An aspartate, set among leucine, isoleucine, valine and tyrosine side chains, marked the binding site on this Smr domain-containing protein from a Candidatus Lokiarchaeota archaeon. The binder was a helical minibinder of 63 residues. Every structure and binding effect described here was predicted by computer, and none was measured.

Target sequence: MELDIHGMTLLEAIDEIVYSLEECRTKGDNEMNIIHGFRHGKVLKDYVQSKGFIKEMKKAGFTLIRKESQNQGQSLFNIRNV

Starting binder: NEEEEELEELERLERELREAIARVKREIARGPPGSRETILLRRRLYVYMELYERIQKKKAALQ

Here is the predicted structure of the unmutated complex.
């Protein structure tokens, strides 16, 4: 699944990420690509790429494994237990 | 200046999260128990609360 969060506030992005992860669970999609930007989306980039993000999503019931991305404006994850 | 700007941003986020947590708790209380929407609200609440705690720790480290 691909989710574009550029231009959102941090709280809006969290809401959309949680919603989209639950959609992945329903559909059996084990991959999430989050488009956040890097120059104009630095706050969102820093959040999504933080260790805290992984920990917080796990508390919400989603185990994410970070995958390599060649695009600085995107972060790619595998979703375990989908 | 940079530390002051960081602290101001963290305080803004803390207030926004406090308000969002209160709102989501009210929405959960009003909604049907066990609905998909209530489940999603609870998942968001867990994220908000963990982020709120992390922001409080970052603020303490700057003071």
């Amino acid at each position: 699944m691909e989710l574009d969060i550029h231009g959102m506030t941090l709280l809006e992005a969290i809401d959309e990420i949680v919603y989209s992860l639950e959609e992945c669970r329903t559909k059996g999609d084990n991959e999430m690509n989050i488009i956040h930007g890097f120059r104009h989306g630095k706050v969102l980039k820093d959040y999504v790429q933080s260790k805290g993000f992984i920990k917080e999503m796990k508390k919400a019931g989603f185990t994410l494994i970070r995958k390599e991305s060649q695009n600085q404006g995107q972060s790619l994850f595998n979703i375990r237990n989908v | 200046n940079e530390e002051e700007e960081e602290l101001e941003e963290l305080e803004r986020l803390e207030r926004e999260l406090r308000e969002a947590i209160a709102r989501v708790k009210r929405e959960i209380a009003r909604g049907p128990p066990g609905s998909r929407e209530t489940i999603l609200l609870r998942r968001r609440l867990y994220v908000y609360m963990e982020l709120y705690e992390r922001i409080q720790k970052k603020k303490a480290a700057l003071q």

One target helix presented Leu10, Leu11, Ile14, Asp15, Val18 and Tyr19, followed by the acidic Glu22 and Glu23. A neighbouring stretch supplied Lys55, Glu56, Met57, Lys59, Ala60 and Phe62. The binder laid its second helix across this surface, while Leu13 and Leu17 of its first helix rested on target Leu10 and Leu11. Each candidate was built on, and compared with, the best design so far, called the template.

With R36L+R43M, predicted affinity fell. Binder Arg36 had formed salt bridges to target Glu22 and Glu23 and a hydrogen bond to Thr26, whereas leucine only grazed Glu22. Methionine at 43 kept the arginine's packing against target Val18, Ala60 and Phe62, but lost its salt bridge to Glu22 and hydrogen bond to the Ala60 backbone. Removing these polar links probably outweighed any relief of repulsion from target Arg25.

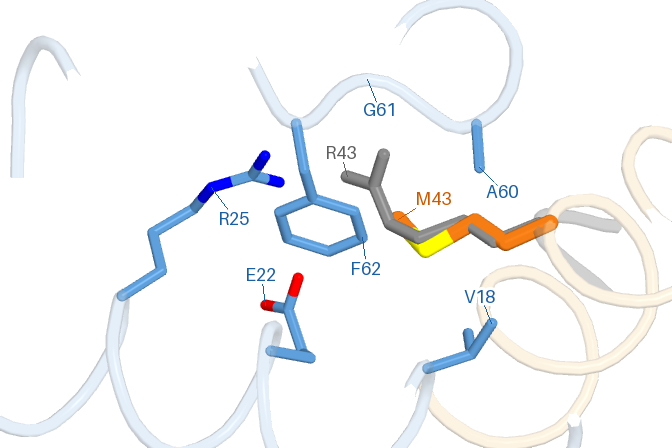
R43M beside target Val18, Glu22, Arg25, Ala60 and Phe62, with the old side chain gray, the new one orange and target residues blue. Only one of the repeated predictions is pictured each time, with dashes for its possible hydrogen bonds; the text follows the consensus of the predictions, so the two can differ.

V47P+R54E was predicted to bind far more weakly, and the model could not place it with confidence. Binder Val47 had nestled against target Ile14, Glu56 and Met57, and Arg54 had paired with Glu56. Proline tends to disrupt a helix, and glutamate at 54 would face a like charge, so either could have been responsible.

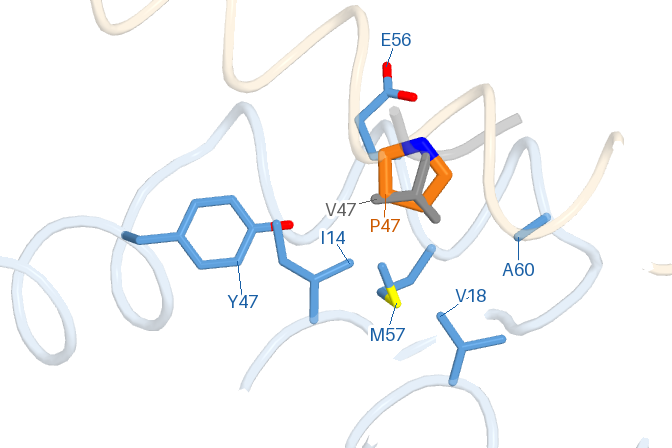
V47P with target Ile14, Val18, Glu56, Met57 and Ala60.

Computed binding went down sharply for A20W+E50Q, leaving no reliable complex. Binder Ala20, on the first helix, had only brushed target Leu11, and tryptophan may have been too large there. Glutamine at 50 removed the charge from a side chain lying against target Glu56 and Lys59.

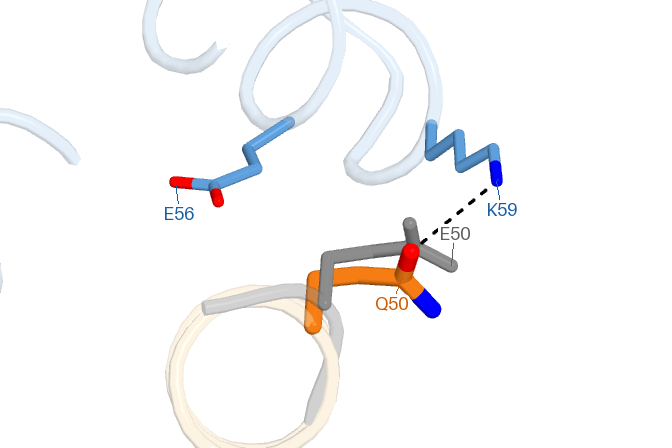
E50Q next to target Glu56 and Lys59.

R36N+Y48N was predicted to be very harmful, and its binding mode was uncertain. Binder Tyr48 had covered target Leu11 and Ile14 while hydrogen bonding to Asp15. Asparagine was probably too short and polar to do the same, and at 36 it offered no charge for the target's glutamates.

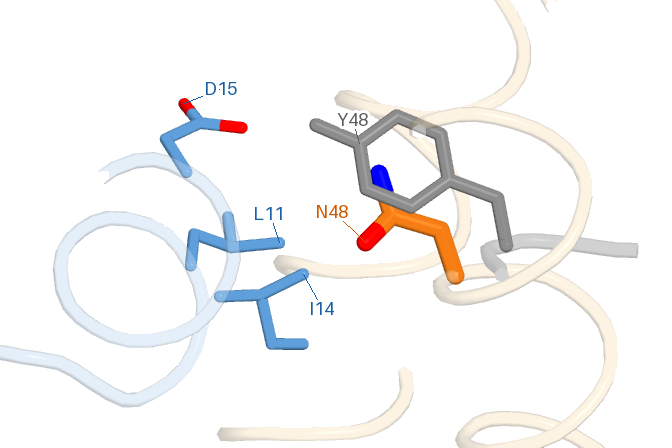
Y48N with target Leu11, Ile14 and Asp15.

Predicted affinity decreased steeply with R43M+R44E, and no dependable pose emerged. Binder Arg44 had lain against target Val18 and formed a salt bridge to Asp15, so glutamate would bring acid next to acid. That likely compounded the loss of Arg43's polar contacts.

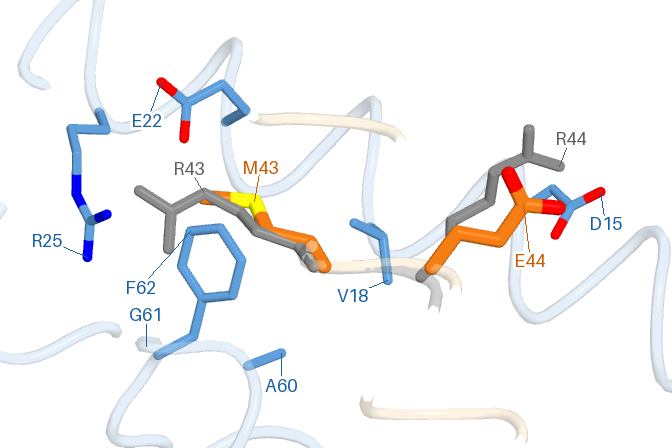
R43M+R44E laid onto the earlier design's pose, near target Asp15, Val18, Glu22, Ala60 and Phe62.

For N1S+L40I, predicted affinity rose. Binder residue 1, at the chain's tip, had no lasting contact with the target in either form. Isoleucine at 40 packed against target Tyr19 and Glu22, just as leucine had. Its branching may have fitted a little more snugly, but the contacts did not explain the gain or assign it to one substitution. This candidate became the template.

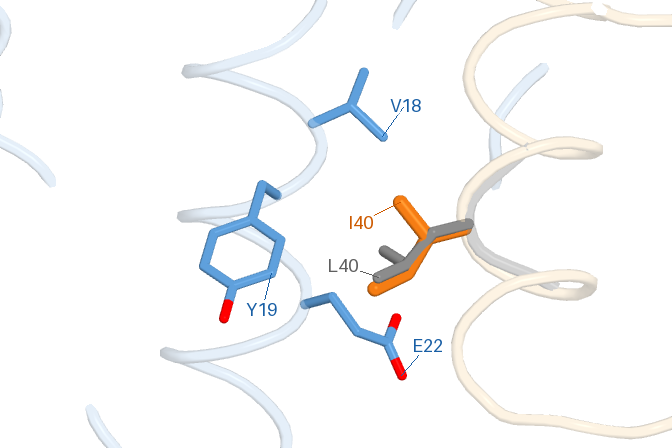
L40I with target Val18, Tyr19 and Glu22.

R44K+V47R made computed binding drop heavily, and the binder's position became doubtful. Lysine preserved the positive charge facing target Asp15. Arginine at 47 seemed the likelier problem, since it put a long, charged side chain where valine had fitted against target Ile14 and Met57.

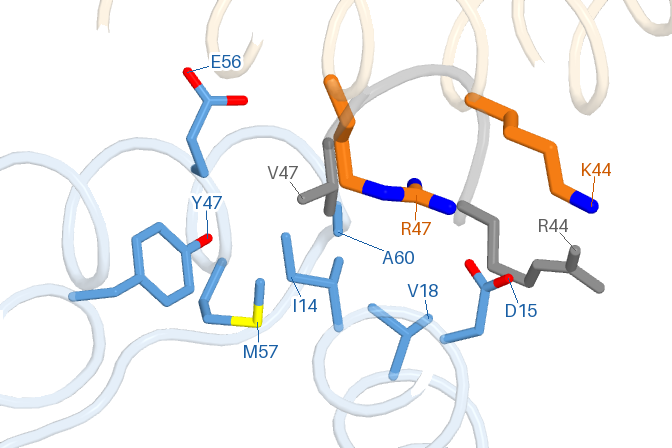
R44K+V47R among target Ile14, Asp15, Val18, Glu56 and Met57.

R42K+R44I was predicted to be harmless, with no clear gain. Binder position 42 stayed clear of the target. Isoleucine at 44 gave up the salt bridge to target Asp15 but kept packing on Asp15 and Val18 and added Tyr19. Binder Arg36 also lost its pairing with target Glu23. The new hydrophobic contact may have offset these losses. The template was unchanged.

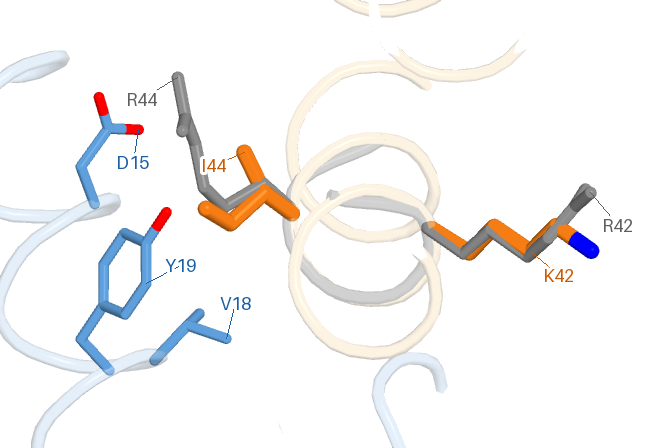
R42K+R44I, shown with target Asp15, Val18 and Tyr19.

R44I+Y46A was predicted to bind more tightly. Binder Ile44 again lay against target Asp15, Val18 and Tyr19, while alanine at 46 kept only a light touch on Lys59 and Ala60, where tyrosine had packed. Elsewhere, binder Glu37 gained a hydrogen bond to target Tyr19, and binder Glu50 a salt bridge to Lys55. Removing the ring may have let the helix settle differently, though Y46A was never tried alone. Both substitutions joined N1S+L40I in the template.

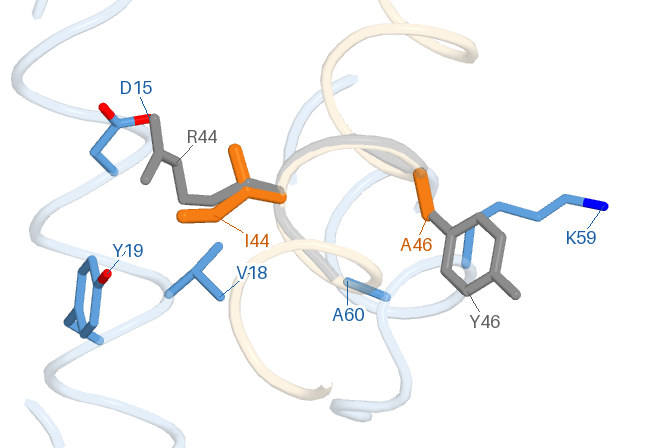
R44I+Y46A with target Asp15, Val18, Tyr19, Lys59 and Ala60.

Predicted affinity held about level with R26E+T38V, so the template stayed. Neither binder position, one on each helix, engaged the target before or after. The salt bridge from binder Glu50 to target Lys55 disappeared, as did the like-charge approach of binder Lys57 to that lysine. Either these effects cancelled or neither mattered much.

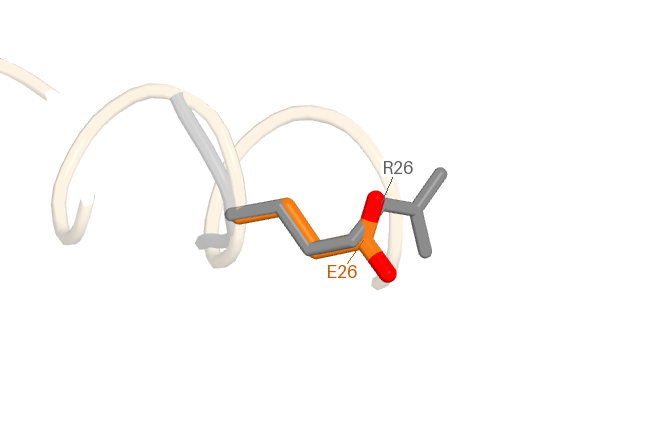
R26E, with no target residue near enough to be drawn.

L17Y+R54Y caused a large fall in predicted affinity, and no trustworthy complex was obtained. Binder Leu17 had packed on target Leu11, where a bulkier ring may not have fitted. Tyrosine at 54 could not reproduce the salt bridge that arginine, lying over target Gly52, had made to Glu56.

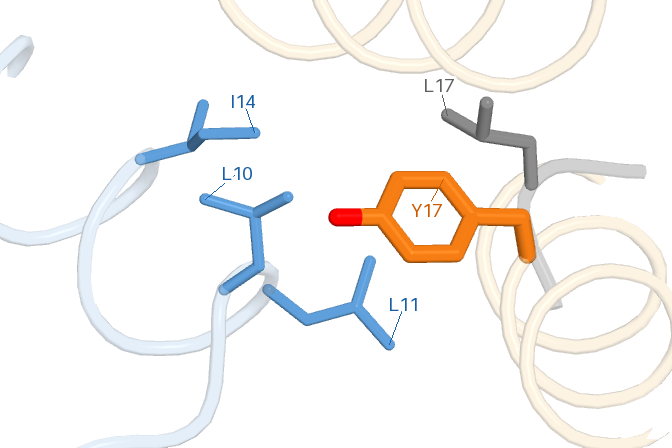
L17Y near target Leu10, Leu11 and Ile14.

With E3V+Y48M, computed binding went far down. Binder position 3 was away from the interface throughout, which pointed toward position 48. Methionine only skimmed target Leu11 and Asp15, losing tyrosine's hydrogen bond and its packing on Ile14. Binder Leu17 also came off target Leu11, and a new contact between binder Leu51 and target Tyr47 evidently did not compensate.

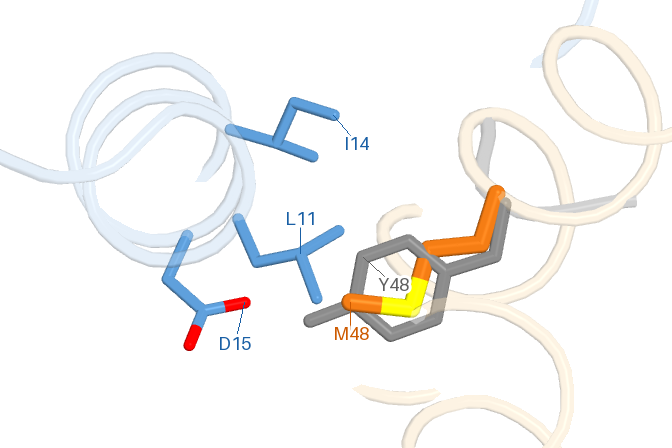
Y48M with target Leu11, Ile14 and Asp15.

A20L+E50D was predicted to bind much more weakly. Leucine at binder position 20 did pack on target Leu11, but binder Tyr48 lost its own contact there. The shorter aspartate at 50 traded the salt bridge with target Lys55 for one with Lys59 and brought its charge close to Glu56, from which binder Leu51 withdrew. Crowding at Leu11 and repulsion at Glu56 were both plausible causes.

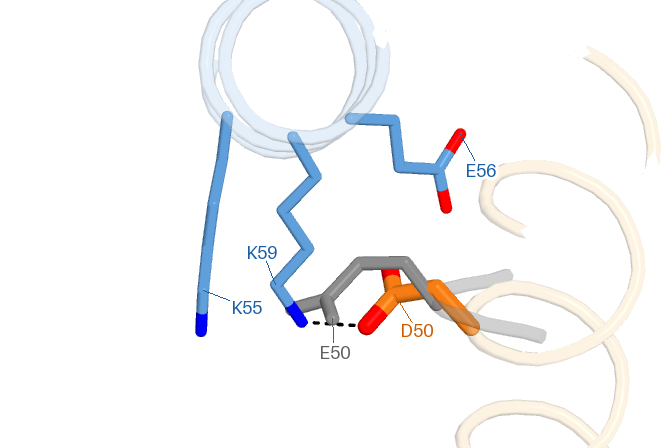
E50D beside target Lys55, Glu56 and Lys59.

Predicted affinity decreased greatly for Y48F+L51F. Phenylalanine at 48 still covered target Leu11 and Ile14 but had no hydroxyl for Asp15. At 51, the new ring left target Glu56 for Leu10 and Ile14. The result suggested that hydrophobic packing could not replace the hydrogen bond, although the change at 51 may have been costly too.

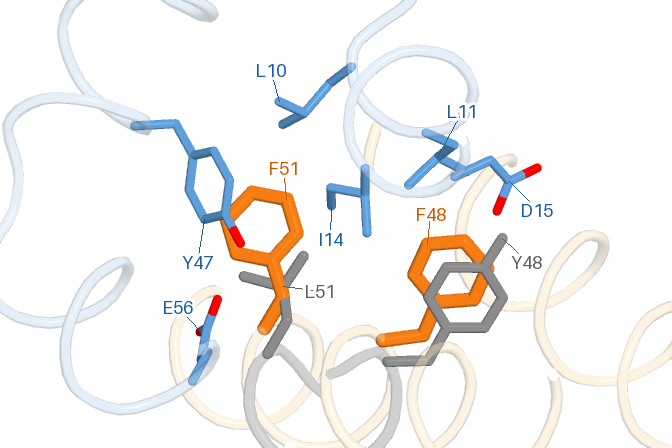
Y48F+L51F among target Leu10, Leu11, Ile14, Asp15 and Glu56.

E37K+I44F was predicted to be strongly harmful, with no convincing placement of the binder. Binder Glu37 had packed against target Tyr19 and hydrogen bonded to it, and lysine cannot accept such a bond. At 44, where both flexible arginine and compact isoleucine had been accommodated, a rigid ring may have crowded target Asp15, Val18 and Tyr19.

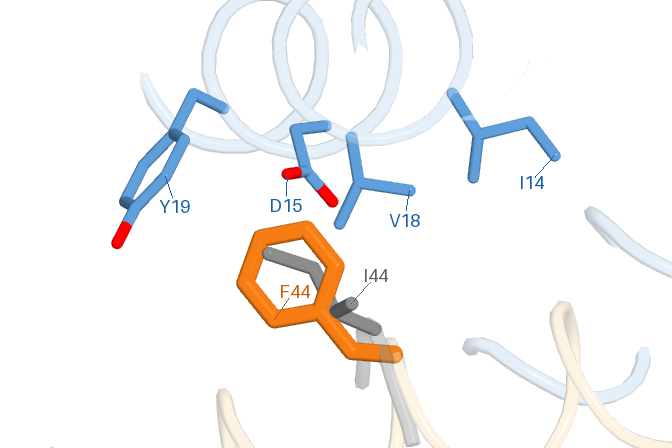
I44F with target Ile14, Asp15, Val18 and Tyr19.

Computed binding went down by a wide margin with R36F+E50D. Phenylalanine at 36 packed on target Glu22 but gave up the salt bridge to Glu23. Aspartate at 50 again paired with target Lys59 and approached Glu56, and binder Leu51 again lost contact with Glu56. Seeing this pattern with different partner substitutions strengthened the suspicion that aspartate was too short here.

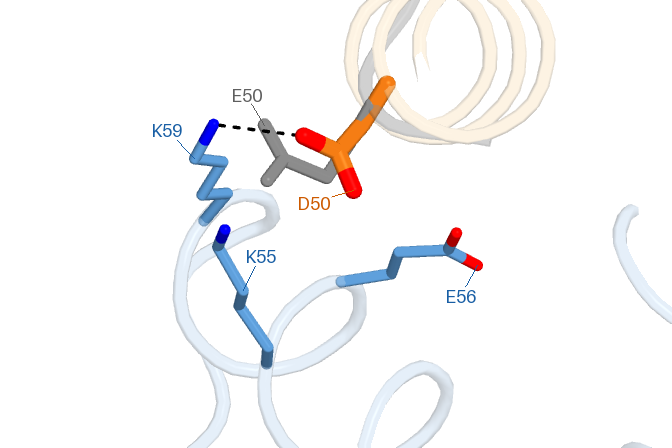
E50D with target Lys55, Glu56 and Lys59.

For L17W+R43N, predicted affinity fell steeply, and the complex could not be modelled reliably. Tryptophan may have been too bulky against target Leu11, as suspected for tyrosine. Asparagine lacked the charge, and probably the reach, that let binder Arg43 link target Glu22 with the Ala60 backbone while packing on Phe62.

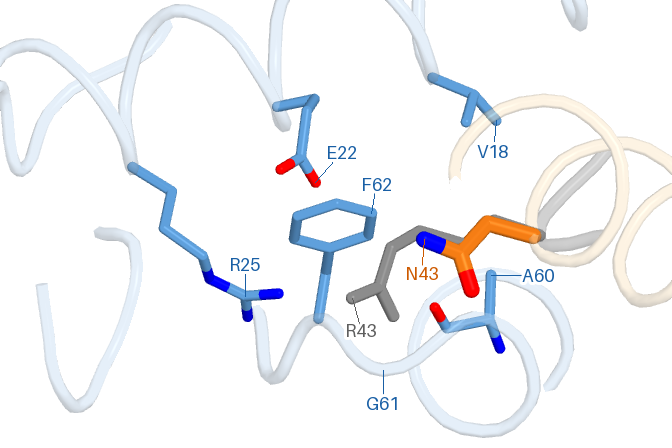
R43N laid onto the earlier design's pose, near target Val18, Glu22, Arg25, Ala60 and Phe62.

Y48L+L51M was predicted to bind far more weakly, and its pose remained unresolved. Leucine at 48 had neither a ring to spread over target Leu11 and Ile14 nor a hydroxyl for Asp15. Methionine was a milder change from binder Leu51, which had rested on target Glu56, but its effect could not be separated.

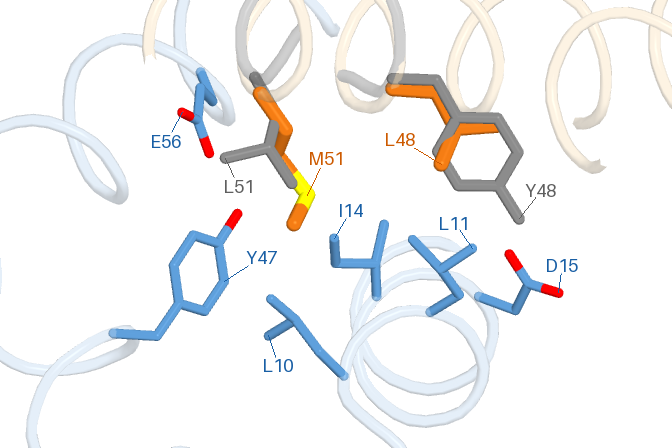
Y48L+L51M laid onto the earlier design's pose, near target Leu10, Leu11, Ile14, Asp15 and Glu56.

The best design overall carried N1S+L40I+R44I+Y46A. It was predicted to bind far more tightly than the starting binder, and its interface was modelled with confidence.

Final binder: SEEEEELEELERLERELREAIARVKREIARGPPGSRETIILRRILAVYMELYERIQKKKAALQ

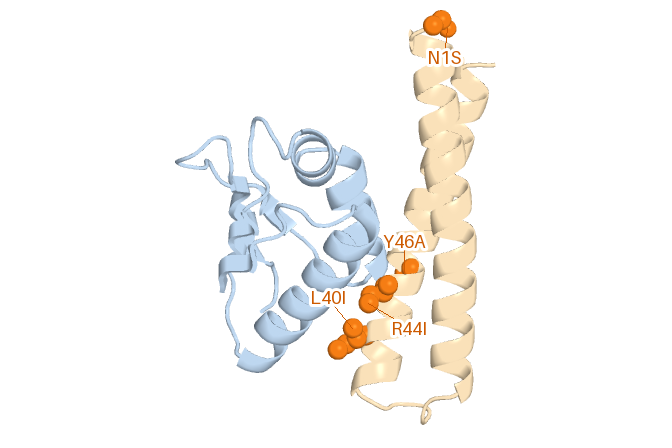
The whole final complex, with the target pale blue, the binder pale orange and side chains that differ from the start as orange spheres.

Against this target, the predictions favored a hydrophobic core of modest side chains on the binder's second helix: Ile40 against target Tyr19, Ile44 against Val18 and Tyr19, and Val47 against Ile14 and Met57. They also favored tyrosine at 48, combining packing on target Leu11 and Ile14 with a hydrogen bond to Asp15, since every candidate that replaced it was predicted to bind far more weakly. Leucines at binder positions 13, 17 and 51 completed the packing, and alanine sufficed at 46.

Around that core, the predictions favored long charged side chains. Binder Arg36, Arg43 and Arg54 met target Glu23, Glu22 and Glu56 respectively, while binder Glu37 reached Tyr19 and Glu50 reached Lys55. Substitutions were tried in pairs, so the cautions for any single position remained inferences. The predictions argued against neutralizing those arginines, shortening or neutralizing Glu50, placing acids opposite target Asp15 or Glu56, putting proline or a charge at 47, and adding bulk at 17 or 20 or an aromatic ring at 44.